# Tuning a minibinder against a MORN repeat protein

The target is a MORN repeat variant from Flavobacteriaceae, possibly a single domain of the full protein: MKIVMSLGALLLTCMLSAQQPEPRMERVGEQVKATYYHDNGEIAQVGFYQDGKLHGEWKMYDNEGKKLAMGQYIEGVRTGKWFFWEADGLKEVDYEQNKISRVVKWNQGEAVVVNE

The starting design is a minibinder of 65 residues: NRKLLEKFLQKSRKQEAMVPLFIIEMAVDFKNEGKVDYEKYLSDPTLSEEAKKFLREFIEKLEAQ

A model of the two together, with the target as the first chain:
């Protein structure tokens, strides 16, 4: 008996293909733009690689498209100011060569400095 | 490595917001250098002990290959 693929079986196949989509890699000049996905197909992380290292701006989103984090790398090294949107407020982190040099947490519009 | 990365990356999104990015960093470090510097990640004072345990598990599985 030959199994004939129905419309239902085709839809299931599409759902399985989208369950955890592979990262998308796109060349942009000297860099590669990488996009990683949630199980529901929404963007989870997006950023750049240069010479096989994290480079440039990186962003993260929840499975509803809301920002969770943004910051940057230079030659694989976390640097400068990073922002994290947490349930209890915005967190700013200053990195110097992968090390935290300063943390500021904004709670209900008031800053609370939490130094390393 | 890709299936291991995808599994841990998915699970990491239930952790603190920096954890998914650390998973990506660790995978890249391992691909480029054949090892992961534990102090770079597990010494972070803003991570919970639960997050550190999760990251340690990933490092151990990467290095067990």
């Amino acid at each position: 008996m030959k199994i004939v693929m129905s419309l239902g079986a085709l839809l299931l196949t599409c759902m399985l293909s989208a369950q955890q989509p592979e990262p998308r890699m796109e060349r942009v000049g000297e860099q590669v733009k990488a996009t990683y996905y949630h199980d529901n197909g929404e963007i989870a992380q997006v950023g750049f690689y240069q010479d096989g290292k994290l480079h440039g701006e990186w962003k993260m989103y929840d499975n509803e498209g809301k920002k969770l984090a943004m910051g940057q790398y230079i030659e694989g090294v976390r640097t400068g100011k990073w922002f994290f949107w947490e349930a209890d407020g915005l967190k700013e982190v200053d990195y110097e060569q992968n090390k935290i040099s300063r943390v500021v947490k904004w709670n209900q519009g008031e800053a609370v400095v939490v130094n390393e | 490595n890709r299936k291991l990365l995808e599994k841990f990356l998915q699970k990491s999104r239930k952790q603190e917001a920096m954890v998914p990015l650390f998973i990506i960093e660790m995978a890249v470090d391992f691909k480029n250098e054949g090892k992961v510097d534990y102090e770079k990640y597990l010494s972070d004072p803003t991570l919970s002990e639960e997050a550190k345990k999760f990251l340690r598990e990933f490092i151990e599985k990467l290095e067990a290959q």

The site lies mostly on the target's strands, which display aromatic side chains such as Y36, W58, W82 and F84 alongside M60 and Q45. Target loops add D39, L54, Y73 and R78. The binder meets this surface chiefly through its first two helices.

All structures and binding effects described here are computed rather than measured. Each variant is made from, and compared with, the running best, which at first is the starting design.

## 1. E25D

With E25D, the binder is predicted to bind far more loosely than the running best. In helix 2, binder E25 rests against target Y73 and R78, forming a hydrogen bond with the first and a salt bridge with the second. With aspartate, no reliable bound structure emerges. The charge is retained, so the likely problem is that the shorter side chain cannot reach these partners.

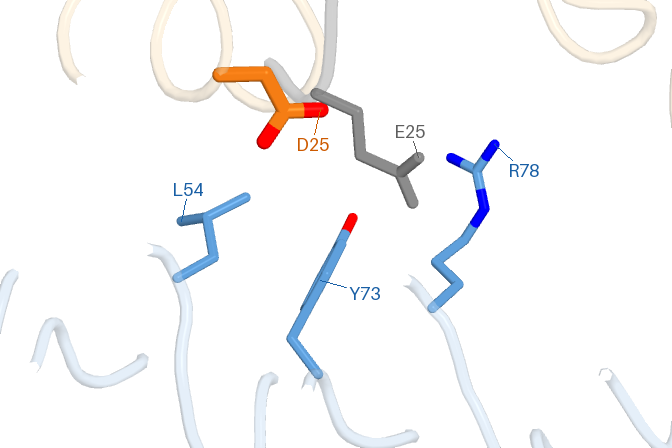
E25D near target L54, Y73 and R78, with the old side chain in gray, the new one in orange and target residues in blue. In every panel, a dashed line is a polar contact in that particular model; the text follows the consensus of the predictions, so the two can differ.

## 2. I24Y

The I24Y variant is expected to be less able to bind the target. Binder I24, in helix 2, sits against target Y36, Q45 and W58, and tyrosine trades W58 for M60. Helix 1 also loses contacts with target Y36, Y37 and D39, suggesting that the bulky ring disturbs how the neighboring helix settles.

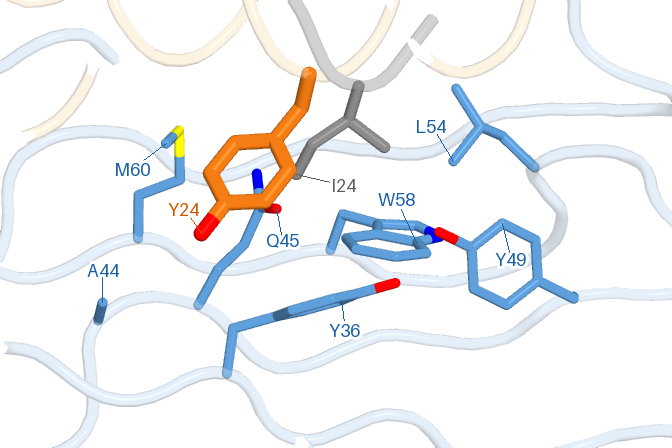
I24Y among target Y36, Q45, W58 and M60.

## 3. D44I

Relative to the running best, D44I makes the predicted interaction weaker. Binder D44, in a loop, only grazes target Y95 and I100, and isoleucine grazes I100 alone. Binder K40 gains contact with target N98, but these small changes do not explain the loss.

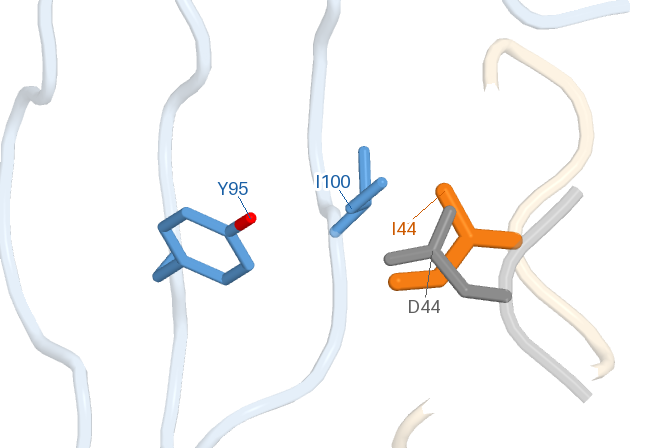
D44I beside target Y95 and I100.

## 4. M18F

Computed binding after M18F is worse than that of the running best. Either side chain at this helix 2 position lies against target F84, and the variant even adds contacts elsewhere, with target N98 and V103. The contacts offer no clear cause, though a rigid ring may fit this spot less comfortably than methionine.

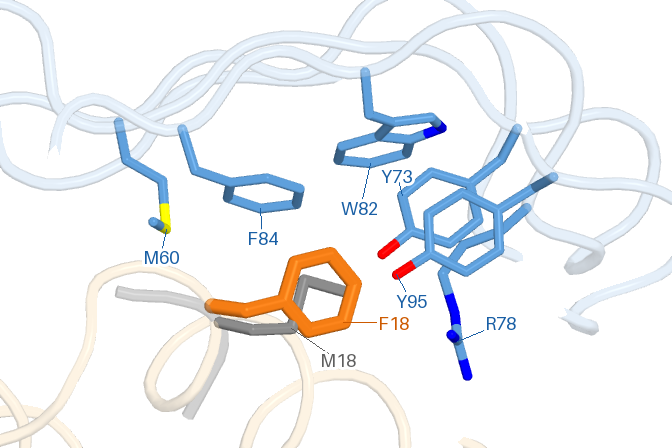
M18F with target M60, W82 and F84.

## 5. Q10E, F22V and E25G

If Q10E, F22V and E25G are introduced together, binding is expected to weaken greatly. In helix 1, binder Q10 gives up a hydrogen bond to target D39, and glutamate sets a like charge beside it. Valine loses the contact that binder F22 makes with target R78, while glycine removes the links to target Y73 and R78. The binder shifts position, and its D44 pairs with target R78 instead. Any of the mutations could contribute to the loss.

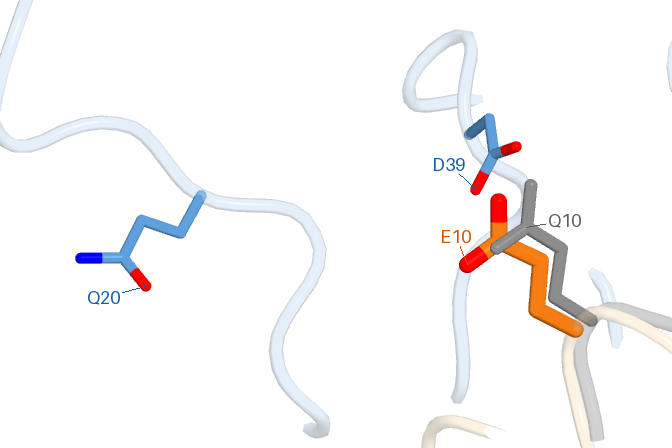
Q10E near target Q20 and D39.

## 6. E25N

When E25N is modeled, the complex is strongly destabilized. Asparagine still forms a hydrogen bond with target Y73, but it is neutral and cannot keep the salt bridge to target R78. Binder R13 also loses its hydrogen bond to target Q45, and new bonds from binder K40 and D44 do not compensate. A hydrogen bond to target Y73 appears insufficient by itself.

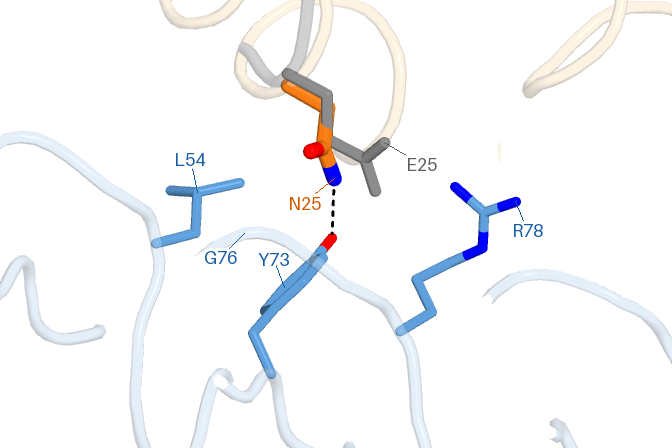
E25N with target L54, Y73 and R78.

## 7. E6R, E25R and P45S

With E6R, E25R and P45S, predicted binding is far looser than that of the running best. Before the change, binder E6 in helix 1 skims the target, and binder P45 in a loop touches target I100. Afterward, the binder cannot be placed with confidence. Reversing the charge that faces target R78 is a plausible cause, although E25R is not tested alone.

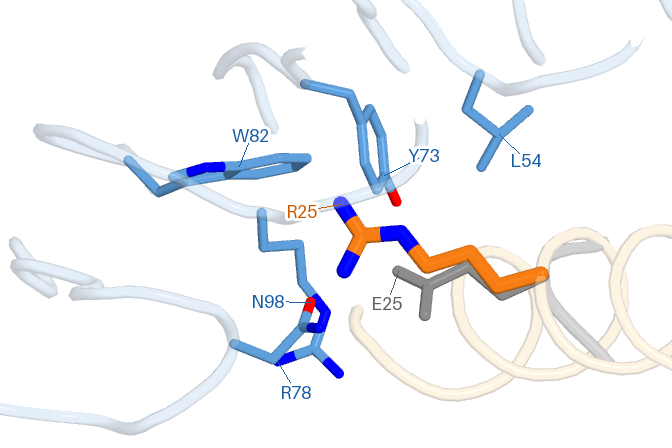
E25R near target Y73 and R78, with the variant superimposed on the earlier design's pose.

## 8. F22L

The F22L variant is predicted to be about as able to bind as the running best, and it is not carried forward. Binder F22, in helix 2, leans on target R78, whereas leucine only brushes it. Close contact from an aromatic ring therefore seems dispensable here.

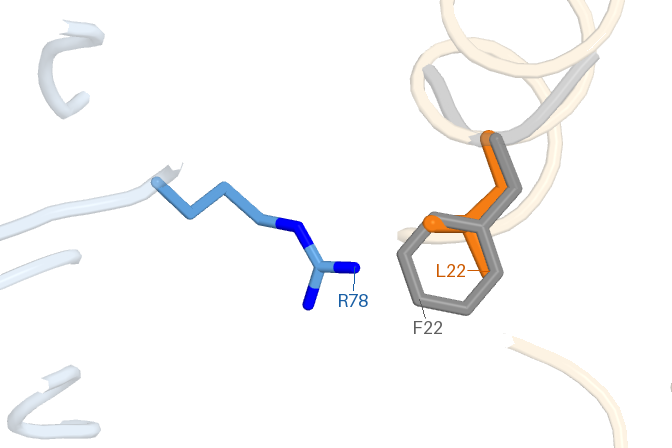
F22L beside target R78.

## 9. E25M

Relative to the running best, E25M makes the computed interaction much weaker, leaving no dependable binding arrangement. Methionine has roughly the reach of glutamate but lacks the carboxylate that engages target Y73 and R78. Read alongside E25D, this suggests that the position needs length and charge together.

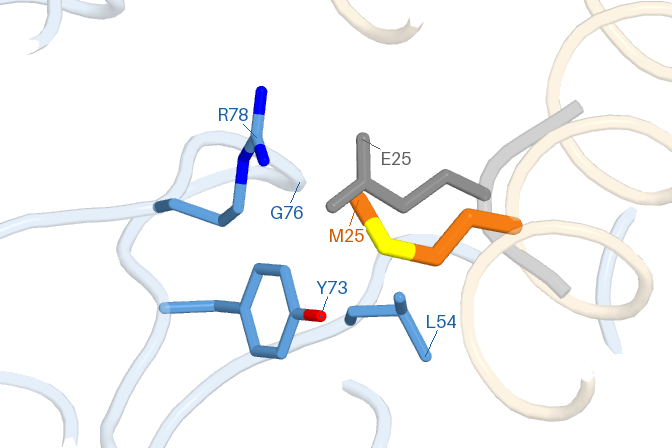
E25M with target L54, Y73 and R78.

## 10. F22K

Predicted binding after F22K is far worse than that of the running best. The ring that lies against target R78 is gone, and the binder's placement becomes uncertain. Because leucine is tolerated, the likelier cause is the positive charge that lysine brings close to that arginine.

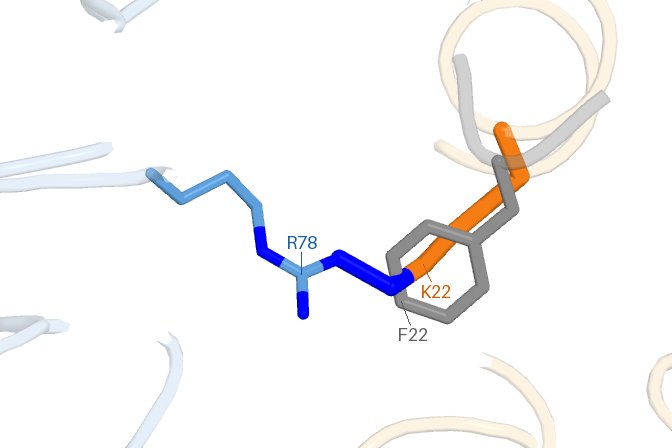
F22K beside target R78.

## 11. L9M, E25Q and Y41F

If L9M, E25Q and Y41F are introduced, binding is expected to weaken sharply. The binder shifts: its residue 9 leaves target Y36 for C14 and M15, and helix 1 loses hydrogen bonds to target Y37 and D39. Binder Q25 makes no salt bridge and only skims target Y73, while residue 41 in helix 3 loses its faint contact with target R78. The missing charge fits the earlier results at position 25, but the effects cannot be separated here.

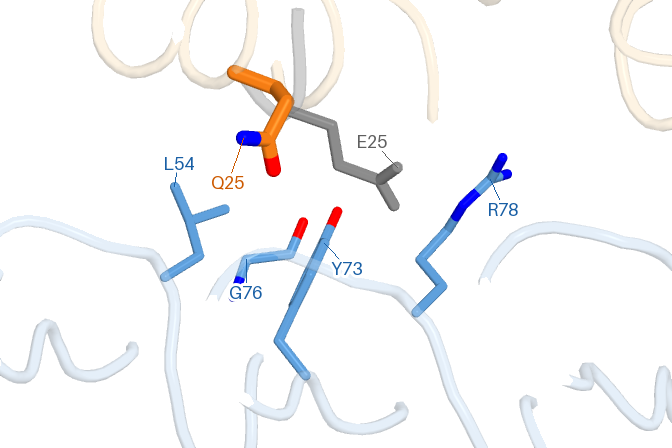
E25Q near target L54, Y73, G76 and R78.

## 12. V28A

When V28A is modeled, the stability of the complex is essentially unaffected, and the mutation is not kept. Binder V28, in helix 2, nestles against target Y49 and L54, which alanine scarcely reaches. That packing appears to add little, although a new contact between binder K40 and target N98 could offset a loss.

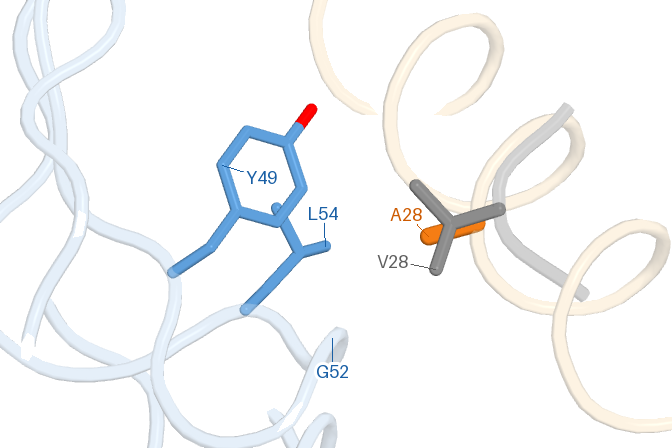
V28A with target Y49, G52 and L54.

## 13. R2W, Q10I and Y41S

With R2W, Q10I and Y41S, predicted binding is on par with the running best, which remains the starting design. In helix 1, tryptophan turns a glancing contact with target E22 into packing against E22, P23 and Y36. Binder I10 still touches target D39 but cannot form the side-chain hydrogen bond, and binder S41, like the tyrosine before it, hardly meets target R78. Gains and losses may cancel, or each may be small.

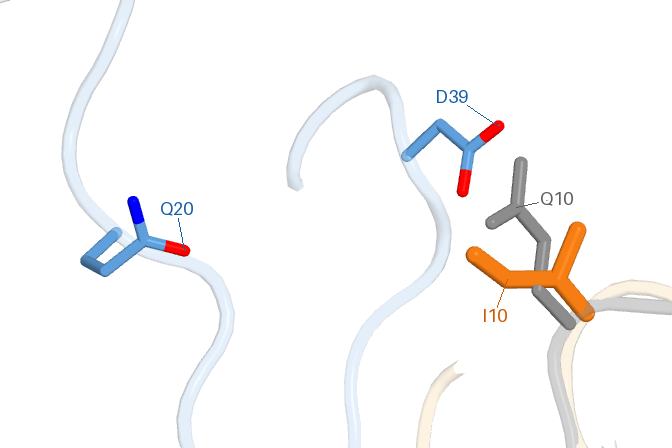
Q10I near target Q20 and D39.

## 14. M18L

The M18L variant is predicted to be better able to bind the target, and it becomes the running best. Leucine preserves the contact with target F84, which binder L21 now reaches as well, while binder I24 loses touch with target Q45. Given the result with phenylalanine, shape seems to matter more than bulk: a compact, branched side chain may let helix 2 settle better against the target's ring.

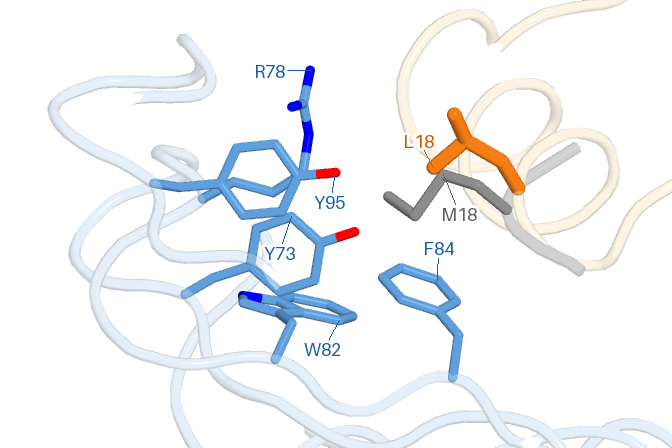
M18L with target W82, F84 and Y95.

## 15. K40L

Relative to the running best, K40L makes the modeled interaction neither clearly stronger nor weaker, so lysine stays. Both side chains at this helix 3 position touch target N98, suggesting that the charge matters little. Elsewhere, binder I24 regains target Q45 and binder L21 loses target F84.

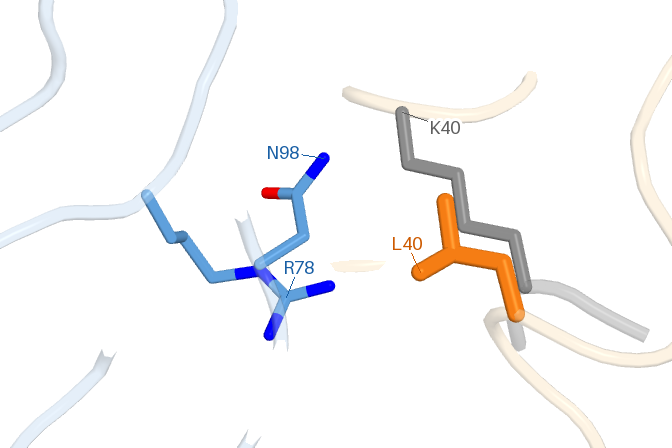
K40L near target R78 and N98.

## 16. L21V, E25I and V28W

Computed binding after L21V, E25I and V28W is much worse than that of the running best, and no trustworthy complex is found. All the mutations lie in helix 2. Valine shortens a side chain that spans target M60, W82 and F84, isoleucine removes the carboxylate facing target Y73 and R78, and tryptophan adds bulk beside target Y49. Losing binder E25 could suffice, but the other mutations may contribute.

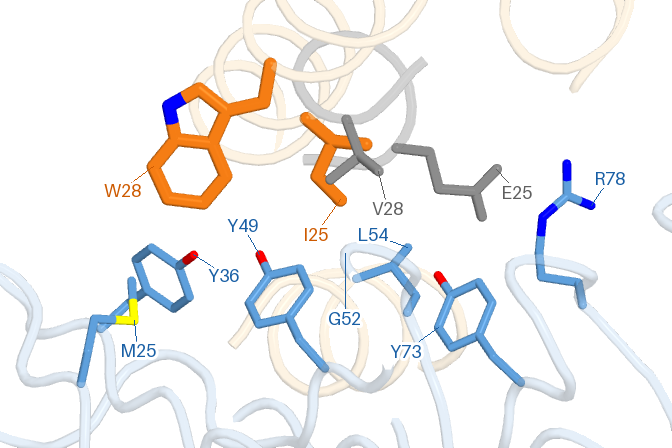
V28W and E25I near target Y49, L54, Y73 and R78, with the variant superimposed on the earlier design's pose.

## 17. L5F, R13Y and K14D

If L5F, R13Y and K14D are introduced into helix 1, binding is expected to improve, and this variant becomes the running best. Binder F5 lies against target Y36, where leucine has no lasting contact. Like arginine, binder Y13 touches target H38 and A44 and forms a hydrogen bond with Q45. It adds contact with target M60 but gives up the bond to the backbone of target Y37.

Binder Q10 now bonds to the backbone of target Y37 and D39, in place of the D39 side chain. Neither residue at binder position 14 makes a steady contact. Broader aromatic packing is a plausible source of the gain, but no single mutation can be credited.

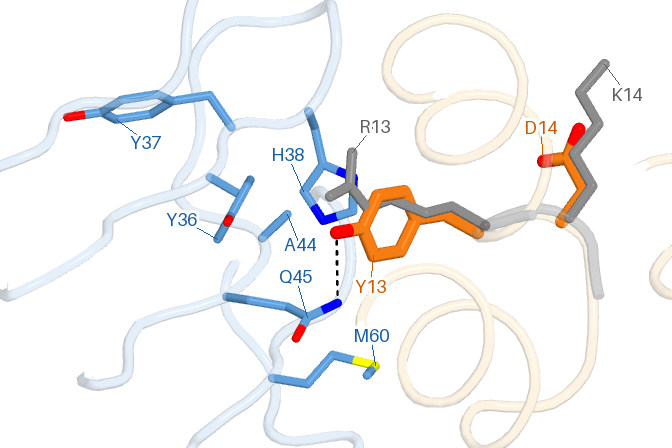
R13Y and K14D with target Y37, H38, A44, Q45 and M60.

## The final design and its lessons

The overall best carries M18L, L5F, R13Y and K14D. Its interface is modeled with confidence, and it is predicted to bind better than the starting design.

Final sequence: NRKLFEKFLQKSYDQEALVPLFIIEMAVDFKNEGKVDYEKYLSDPTLSEEAKKFLREFIEKLEAQ

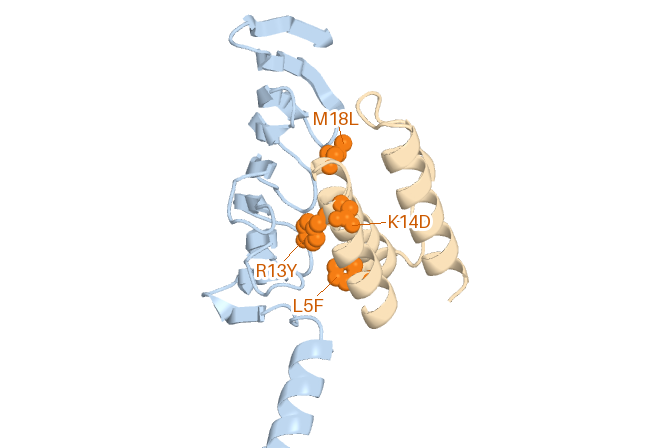
The final complex, with the target in pale blue, the binder in pale orange and the side chains that differ from the start as orange spheres.

Above all, the predictions favor glutamate at binder position 25, with the reach and charge to engage target Y73 and R78 together. Around it, they favor a nonpolar face on helix 2: L18 against target F84, L21 across target M60, W82 and F84, and I24 against target Y36 and W58. In helix 1, they favor the aromatic F5 and Y13, tested only as a set with D14, while L9 touches target Y36 and Q10 bonds to the target backbone.

The binder tolerates leucine at positions 22 and 40 and alanine at 28. The predictions argue against shortening or neutralizing its E25, placing lysine at 22 near target R78, putting large rings at 18 or 24, and exchanging its loop residue D44 for isoleucine.